Design review: an antibody Fv against a DUF5615 domain-containing protein

The target, a DUF5615 domain-containing protein from the Terrabacteria group: MRFLLDESVEFRIATYLAQLGHDVRSIACDYSPGIKDHEVLALAQSEQRILITNDRDFGELIFRQALPHCGVILLRLPYPDLAPKLERLRVALERYSPDTGQFLVVTPRSIRVRRSHRH

The starting Fv: VH: EVQLVQSGAEVKKPGSSVKVSCKASGGSLRNSEVSWVRQAPGQGLEWMGGIRPIFGSTNYAQKFQGRVTITADESTSTAYMELSSLRSEDTAVYYCAREAILSPSLEDSEVSWGQGTLVTVSS VL: NFMLTQPHSVSESPGKTVTISCTRSSGSIDMMPVYWYQQRPGSAPTTVIYRDVFRQSGVPDRFSGSIDSSSNSASLTISGLKTEDEADYYCQSADDSGTGYVFGGGTKLTVL

Folding the sequences together gives this model.
Amino acid sequence: MRFLLDESVEFRIATYLAQLGHDVRSIACDYSPGIKDHEVLALAQSEQRILITNDRDFGELIFRQALPHCGVILLRLPYPDLAPKLERLRVALERYSPDTGQFLVVTPRSIRVRRSHRH
Amino acid sequence: EVQLVQSGAEVKKPGSSVKVSCKASGGSLRNSEVSWVRQAPGQGLEWMGGIRPIFGSTNYAQKFQGRVTITADESTSTAYMELSSLRSEDTAVYYCAREAILSPSLEDSEVSWGQGTLVTVSS
Amino acid sequence: NFMLTQPHSVSESPGKTVTISCTRSSGSIDMMPVYWYQQRPGSAPTTVIYRDVFRQSGVPDRFSGSIDSSSNSASLTISGLKTEDEADYYCQSADDSGTGYVFGGGTKLTVL
């Protein structure tokens, strides 16, 4: 799969994904640090990358402002250590389909798809 | 494979300036981060600053802010570091280093080093 | 800001394994990439490990990099030590914004 990590995500997660054979870019290492969240989202879409982030503000950009995306994995994992974060990410990736552009919310207890409102 | 060739050794007086060049071959500096690192005699490596030419962004270590200017000329694939108001403690070997950015994979972001430029500051 | 602390020196016998530590004083070692450089006397540095774990082209696979979140440290491990491995080794990482870099103090490796 193809990923983009924003500045909120530990670089060790990029290393983990790359060692699994994924195509990974990091905002801090490959782009200009401190670019705005809407610019990060636009980069992810233009490069057809799944965005991985700890920043809940991407939900606002997508579901209230209707900005386009190719998929998002929001990590809400308040672990002090990285190992449990990596295990939850592994489980989330097993469920993720790259063709669907899903917005996944990953917590210690659940992995759920967030969707736009319906009538 | 990118190779970095730096300008030759320089002897400078206190209060003057020095400008060291770093020319890349076998690749472009556009998709690069070029860093400048110095090493005083018998001491370790010290990061001075860097530039990402594609973004036009520069960053400097606080210690050198106001004395260092880092630039790049993409047409000649050459980066420059200028250090002003030289003091005797600025006597060091100055290195450039280049890391590829925007590579297809993290494994493609190797780091190359220049051969170093000795700058001696003496009265 | 932060510091990267390395042992001043380490030594080990040919054929054995050595590990050189690099401990970050503040902020998480996990946030930004860690690099390892080798410098032989009178020479420019060369890259051993970049972006945490990747070996530079031409570096033998007996060199490996690792990160330990619990001790907030990175390590360079060299197995099957050879006399040509005698050098100074430096770690490097960035502040959390990715705009400033810091080197460790360096470690002199002696192969006895």

Binder residues are marked HC (heavy chain) or LC (light chain), and numbering is sequential along each chain. The LC mainly covers the target helix around F11, R12 and T15, while HC CDR-H2 and CDR-H3 meet the stretch from target R25 to S32. All structures here are computed models, and every binding outcome is predicted from them, not measured.

Trial 1 pairs HC L102->V with HC L106->I in CDR-H3. HC L102 hydrogen-bonds through its backbone to target R25 and D30 and rests against D30 and Y31; HC L106 touches target F11, A14 and A18. The pair is predicted to be neutral, so the starting design remains the current lead. Valine keeps little contact, while isoleucine adds packing against target V24 and R25 and a backbone bond to V24. Loss and gain may cancel.

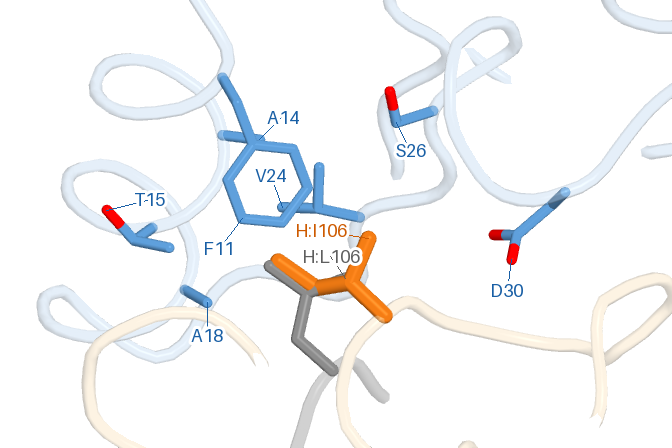
HC L106->I near target F11, A14, A18 and V24, with the old side chain gray, the new one orange and target residues blue. In every panel, a dashed line is a polar contact in that particular model; the text follows the consensus of the predictions, so the two can differ.

Trial 2 makes HC S109->Y, at a CDR-H3 serine with no stable target contact. The variant is predicted to bind more tightly and becomes the current lead. Tyrosine packs against target D30 and hydrogen-bonds to it, although HC S103 loses its backbone bond to target R25. The longer side chain probably spans a gap that serine cannot.

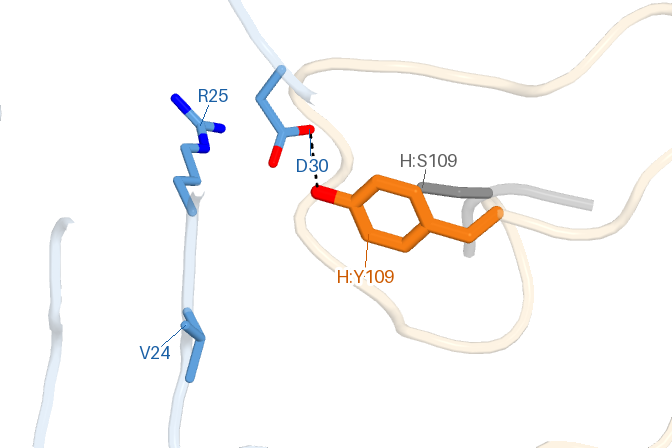
HC S109->Y with target V24, R25 and D30.

Trial 3 combines HC R52->L and HC L102->F. The CDR-H2 arginine hydrogen-bonds to the backbone of target A28 and Y31 and touches C29; HC L102 contacts target R25, D30 and Y31. The predicted effect is strongly negative. No reliable bound arrangement emerges, so contacts cannot apportion the damage, though leucine cannot supply arginine's side-chain hydrogen bonds.

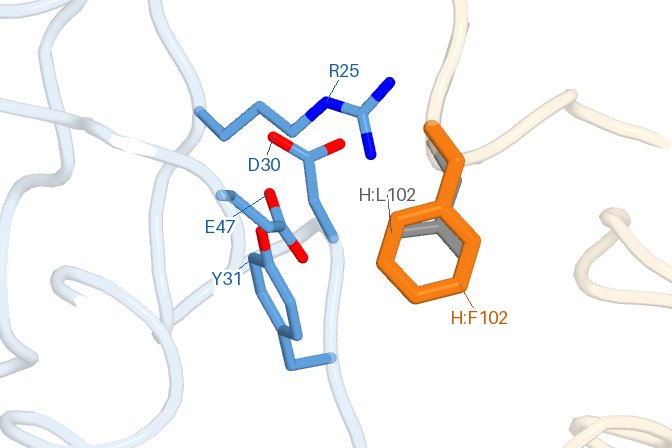
HC L102->F with target R25, D30, Y31 and E47.

Trial 4, HC L102->G, removes the side chain lying against target R25, D30 and Y31. The modelled interaction is essentially unchanged, and the current lead stays. Glycine keeps both backbone hydrogen bonds, suggesting that they matter more than leucine's packing. HC L106 also loses contact with target A18.

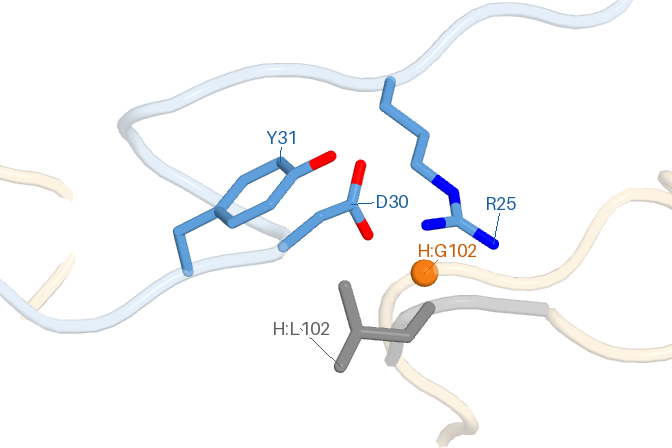
HC L102->G with target R25, D30 and Y31.

Trial 5 makes HC L102->V alone, replacing the same leucine bonded to target R25 and D30. This variant is predicted to bind more weakly. Both backbone bonds disappear, as do the HC Y109 bond to target D30 and the HC L106 contact with target A18, though HC S103 regains its bond to target R25. Since glycine is tolerated, valine's branching next to the backbone is a likelier cause than its size.

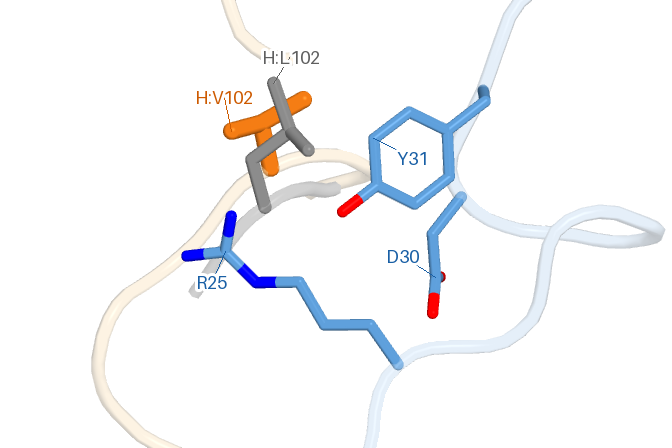
HC L102->V with target R25, D30 and Y31.

Trial 6 is HC F55->T, at a CDR-H2 ring that leans on target Y31. The modelled interaction gets weaker. Threonine only grazes target S32, so the loss of aromatic packing is the likely cost.

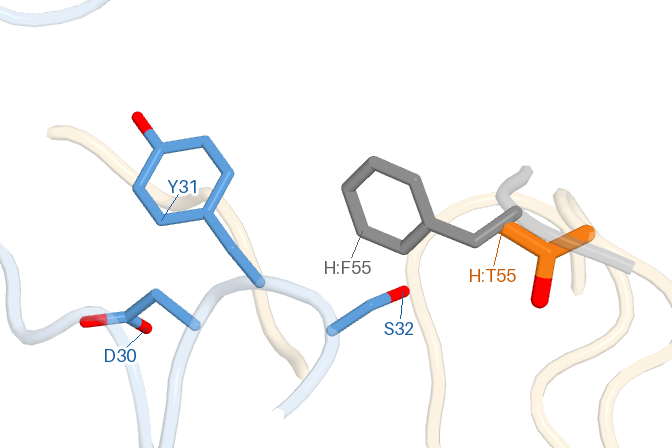
HC F55->T with target D30, Y31 and S32.

Trial 7 joins HC L102->G to the reversion HC Y109->S. Both old residues engage target D30, and the leucine also meets target R25 and Y31. The pair underperforms in silico. Serine makes no lasting contact, and glycine bonds only to target R25. Because glycine alone is neutral, the result points to the missing tyrosine.

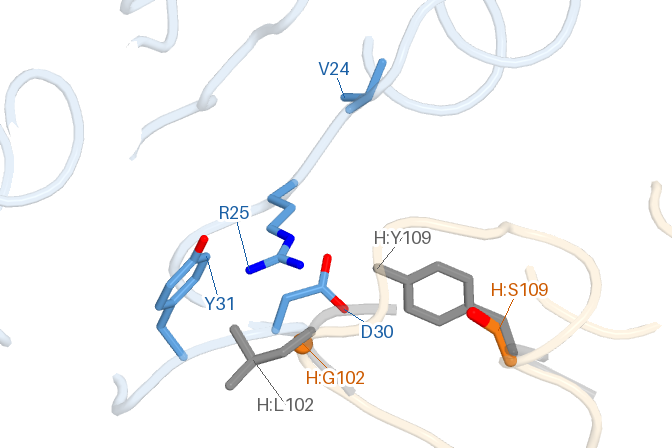
HC L102->G and HC Y109->S with target V24, R25, D30 and Y31.

Trial 8, HC L102->Q, puts a polar side chain where leucine meets target R25, D30 and Y31. It is predicted to be neutral and is not kept. Glutamine preserves both backbone bonds and adds a hydrogen bond to the backbone of target D30. That gain may be offset as HC Y109 stops packing against target D30, and LC D52 against target F11.

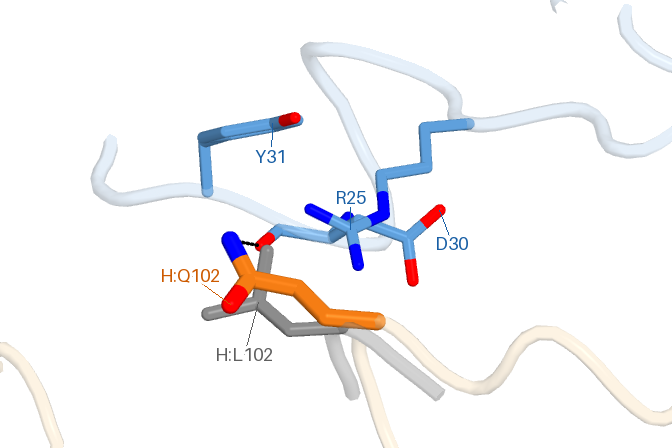
HC L102->Q with target R25, D30 and Y31.

Trial 9 makes LC M31->Y in CDR-L1, where methionine touches target E10 and shares a backbone hydrogen bond with F11. The predicted effect is negative. Tyrosine keeps these contacts and also reaches target S8 and V9, but HC R52 loses its bond to target A28. The bulky ring may shift how the whole Fv sits.

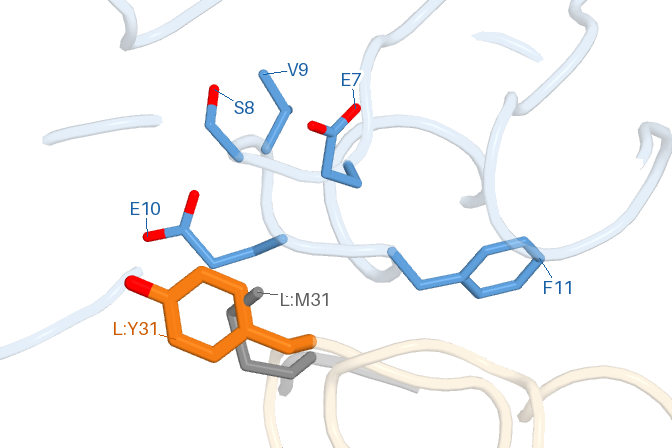
LC M31->Y with target S8, V9, E10 and F11.

Trial 10 is HC S57->T, at a CDR-H2 serine that just brushes target S32. Predicted binding stays about level, leaving the current lead in place. Threonine's contact is equally marginal, so its extra methyl probably has little to engage.

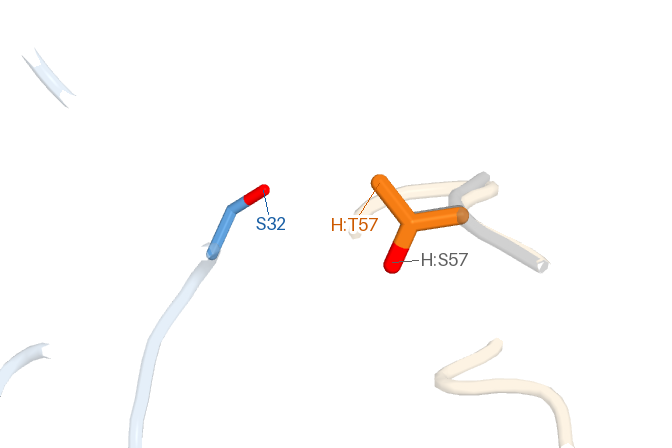
HC S57->T with target S32.

Trial 11 makes LC P33->V, at a CDR-L1 proline nestled against target F11 and C29. The mutation is predicted to be strongly deleterious. The complex cannot be modelled with confidence, so any explanation is tentative, but proline's ring may both fit this surface and hold the loop in shape.

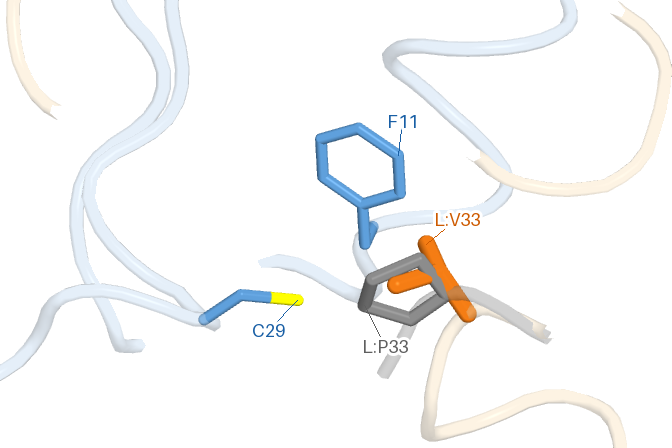
LC P33->V with target F11 and C29.

Trial 12 is HC L106->P, at a leucine that now packs only against target A18. The variant outperforms in silico and becomes the current lead. Proline touches the same alanine, so contacts do not explain the gain. Its restricted backbone may steady CDR-H3 in the bound shape.

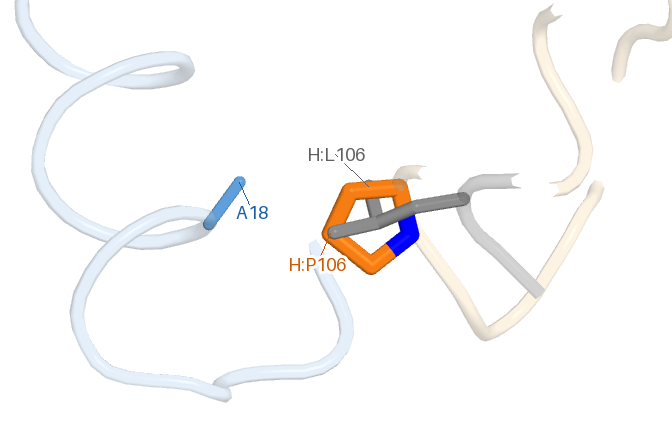
HC L106->P with target A18.

Trial 13 combines HC R52->Y and HC P106->V. The arginine bonds to the backbone of target A28 and Y31, and the proline touches target A18. The modelled interaction gets much weaker. Valine keeps the A18 contact and LC F54 gains one with target T15, but tyrosine makes neither hydrogen bond. That loss is the likelier cause, though this pair alone cannot establish it.

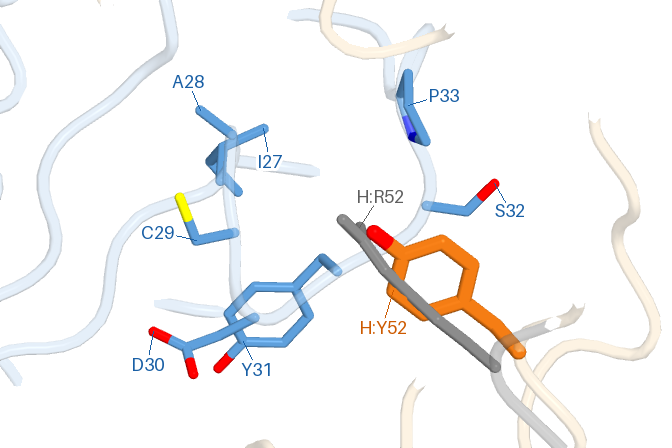
HC R52->Y with target A28, C29, Y31 and P33.

Trial 14 pairs HC S103->K with LC P33->G. The serine lightly touches target D23, V24, R25 and D30, while the proline sits against target F11 and C29. This design is predicted to bind far more weakly. Lysine gains no firm contact, and glycine only skims target F11. LC D52 loses a salt bridge to target R12 and LC F54 loses target Q19, while LC S69 gains a bond to target R12. Removing proline may loosen CDR-L1, consistent with trial 11, but lysine's charge near target R25 could also contribute.

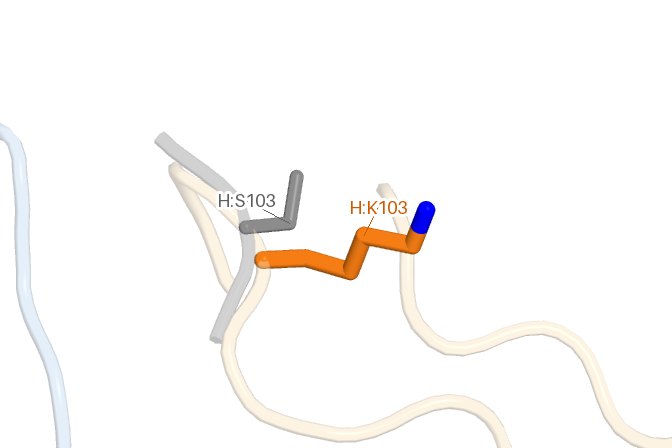
HC S103->K, with no target residue close enough to be drawn.

Trial 15 makes HC R52->Y alone, replacing the arginine that bonds to target A28 and Y31 and touches C29. It underperforms by a wide margin in silico. Tyrosine scarcely reaches target C29 and Y31, and HC Y109 loses its bond to target D30. This mutation is enough for a large loss, probably because a single hydroxyl cannot bridge backbone carbonyls as arginine can.

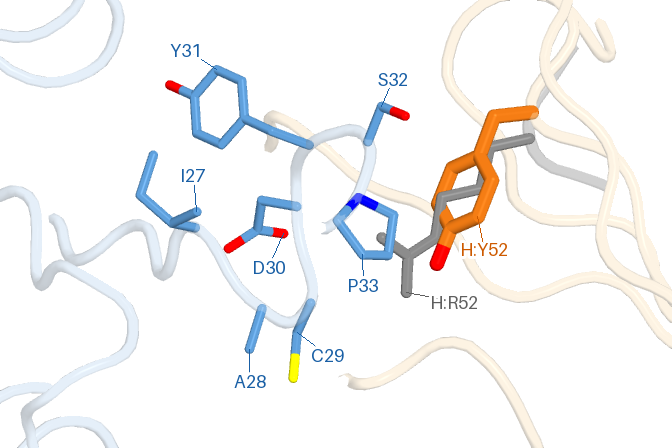
HC R52->Y with target A28, C29, D30 and Y31.

Trial 16, HC L102->R, places a charge where leucine contacts target R25, D30 and Y31. The predicted effect is neutral, and leucine stays. Arginine retains the backbone bonds and packing and forms a salt bridge with target E47. Repulsion from nearby target R25 and lost packing between HC Y109 and target D30 may cancel that benefit.

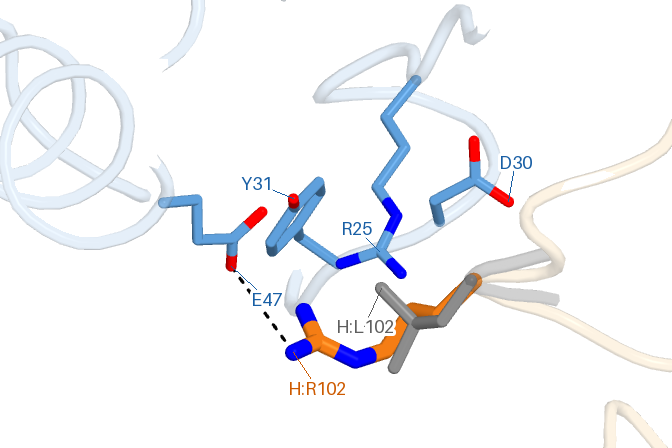
HC L102->R with target R25, D30, Y31 and E47.

Trial 17 combines HC P104->S in CDR-H3 with LC D52->N in CDR-L2. The proline hardly contacts target H22 and D23; the aspartate forms a salt bridge with target R12 and both touches and hydrogen-bonds to T15. The pair is predicted to be beneficial and gives the new current lead. Serine hydrogen-bonds to target D23, and asparagine keeps the T15 bond but gives up the salt bridge. HC S103 regains its backbone bond to target R25, and LC S69 bonds to target R12. The added hydrogen bonds plausibly explain the gain, but neither mutation can be credited separately.

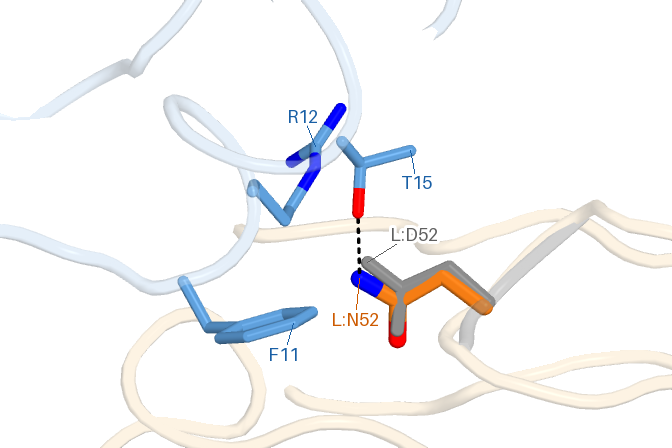
LC D52->N with target F11, R12 and T15.

The best design overall carries HC P104->S, HC L106->P, HC S109->Y and LC D52->N. It is predicted to bind far more tightly than the starting Fv, and its interface is modelled with confidence.

Its sequence: VH: EVQLVQSGAEVKKPGSSVKVSCKASGGSLRNSEVSWVRQAPGQGLEWMGGIRPIFGSTNYAQKFQGRVTITADESTSTAYMELSSLRSEDTAVYYCAREAILSSSPEDYEVSWGQGTLVTVSS VL: NFMLTQPHSVSESPGKTVTISCTRSSGSIDMMPVYWYQQRPGSAPTTVIYRNVFRQSGVPDRFSGSIDSSSNSASLTISGLKTEDEADYYCQSADDSGTGYVFGGGTKLTVL

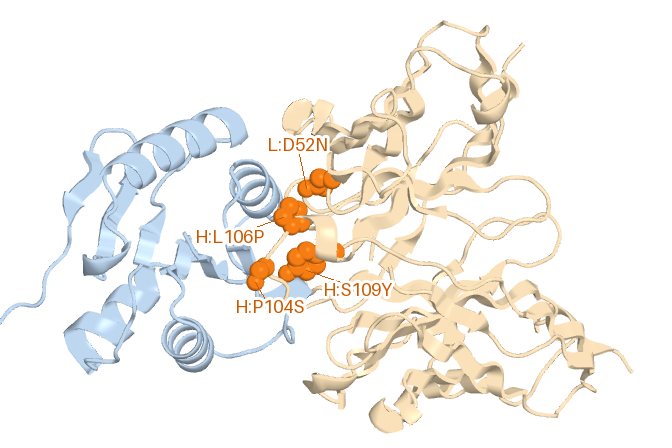
The whole final complex, with the target pale blue, the binder pale orange and side chains that differ from the start as orange spheres.

The predictions favor a binder that grips the target from A28 to Y31. That means arginine at HC 52 to bond to the target backbone, an aromatic ring at HC 55 against target Y31, and tyrosine at HC 109 reaching target D30. HC 102 appears to work through its backbone bonds to target R25 and D30, accepting leucine, glycine, glutamine or arginine. Proline is favored at LC 33, against target F11 and C29, and at HC 106, beside target A18. Serine at HC 104 and asparagine at LC 52 are favored as a pair, bonding to target D23 and T15 respectively.

The predictions argue most strongly against replacing HC R52 or LC P33. They also disfavor valine at HC 102, threonine at HC 55 and tyrosine for methionine at LC 31. On this target, added contacts bring little predicted benefit when they disturb the existing hold on A28 and D30.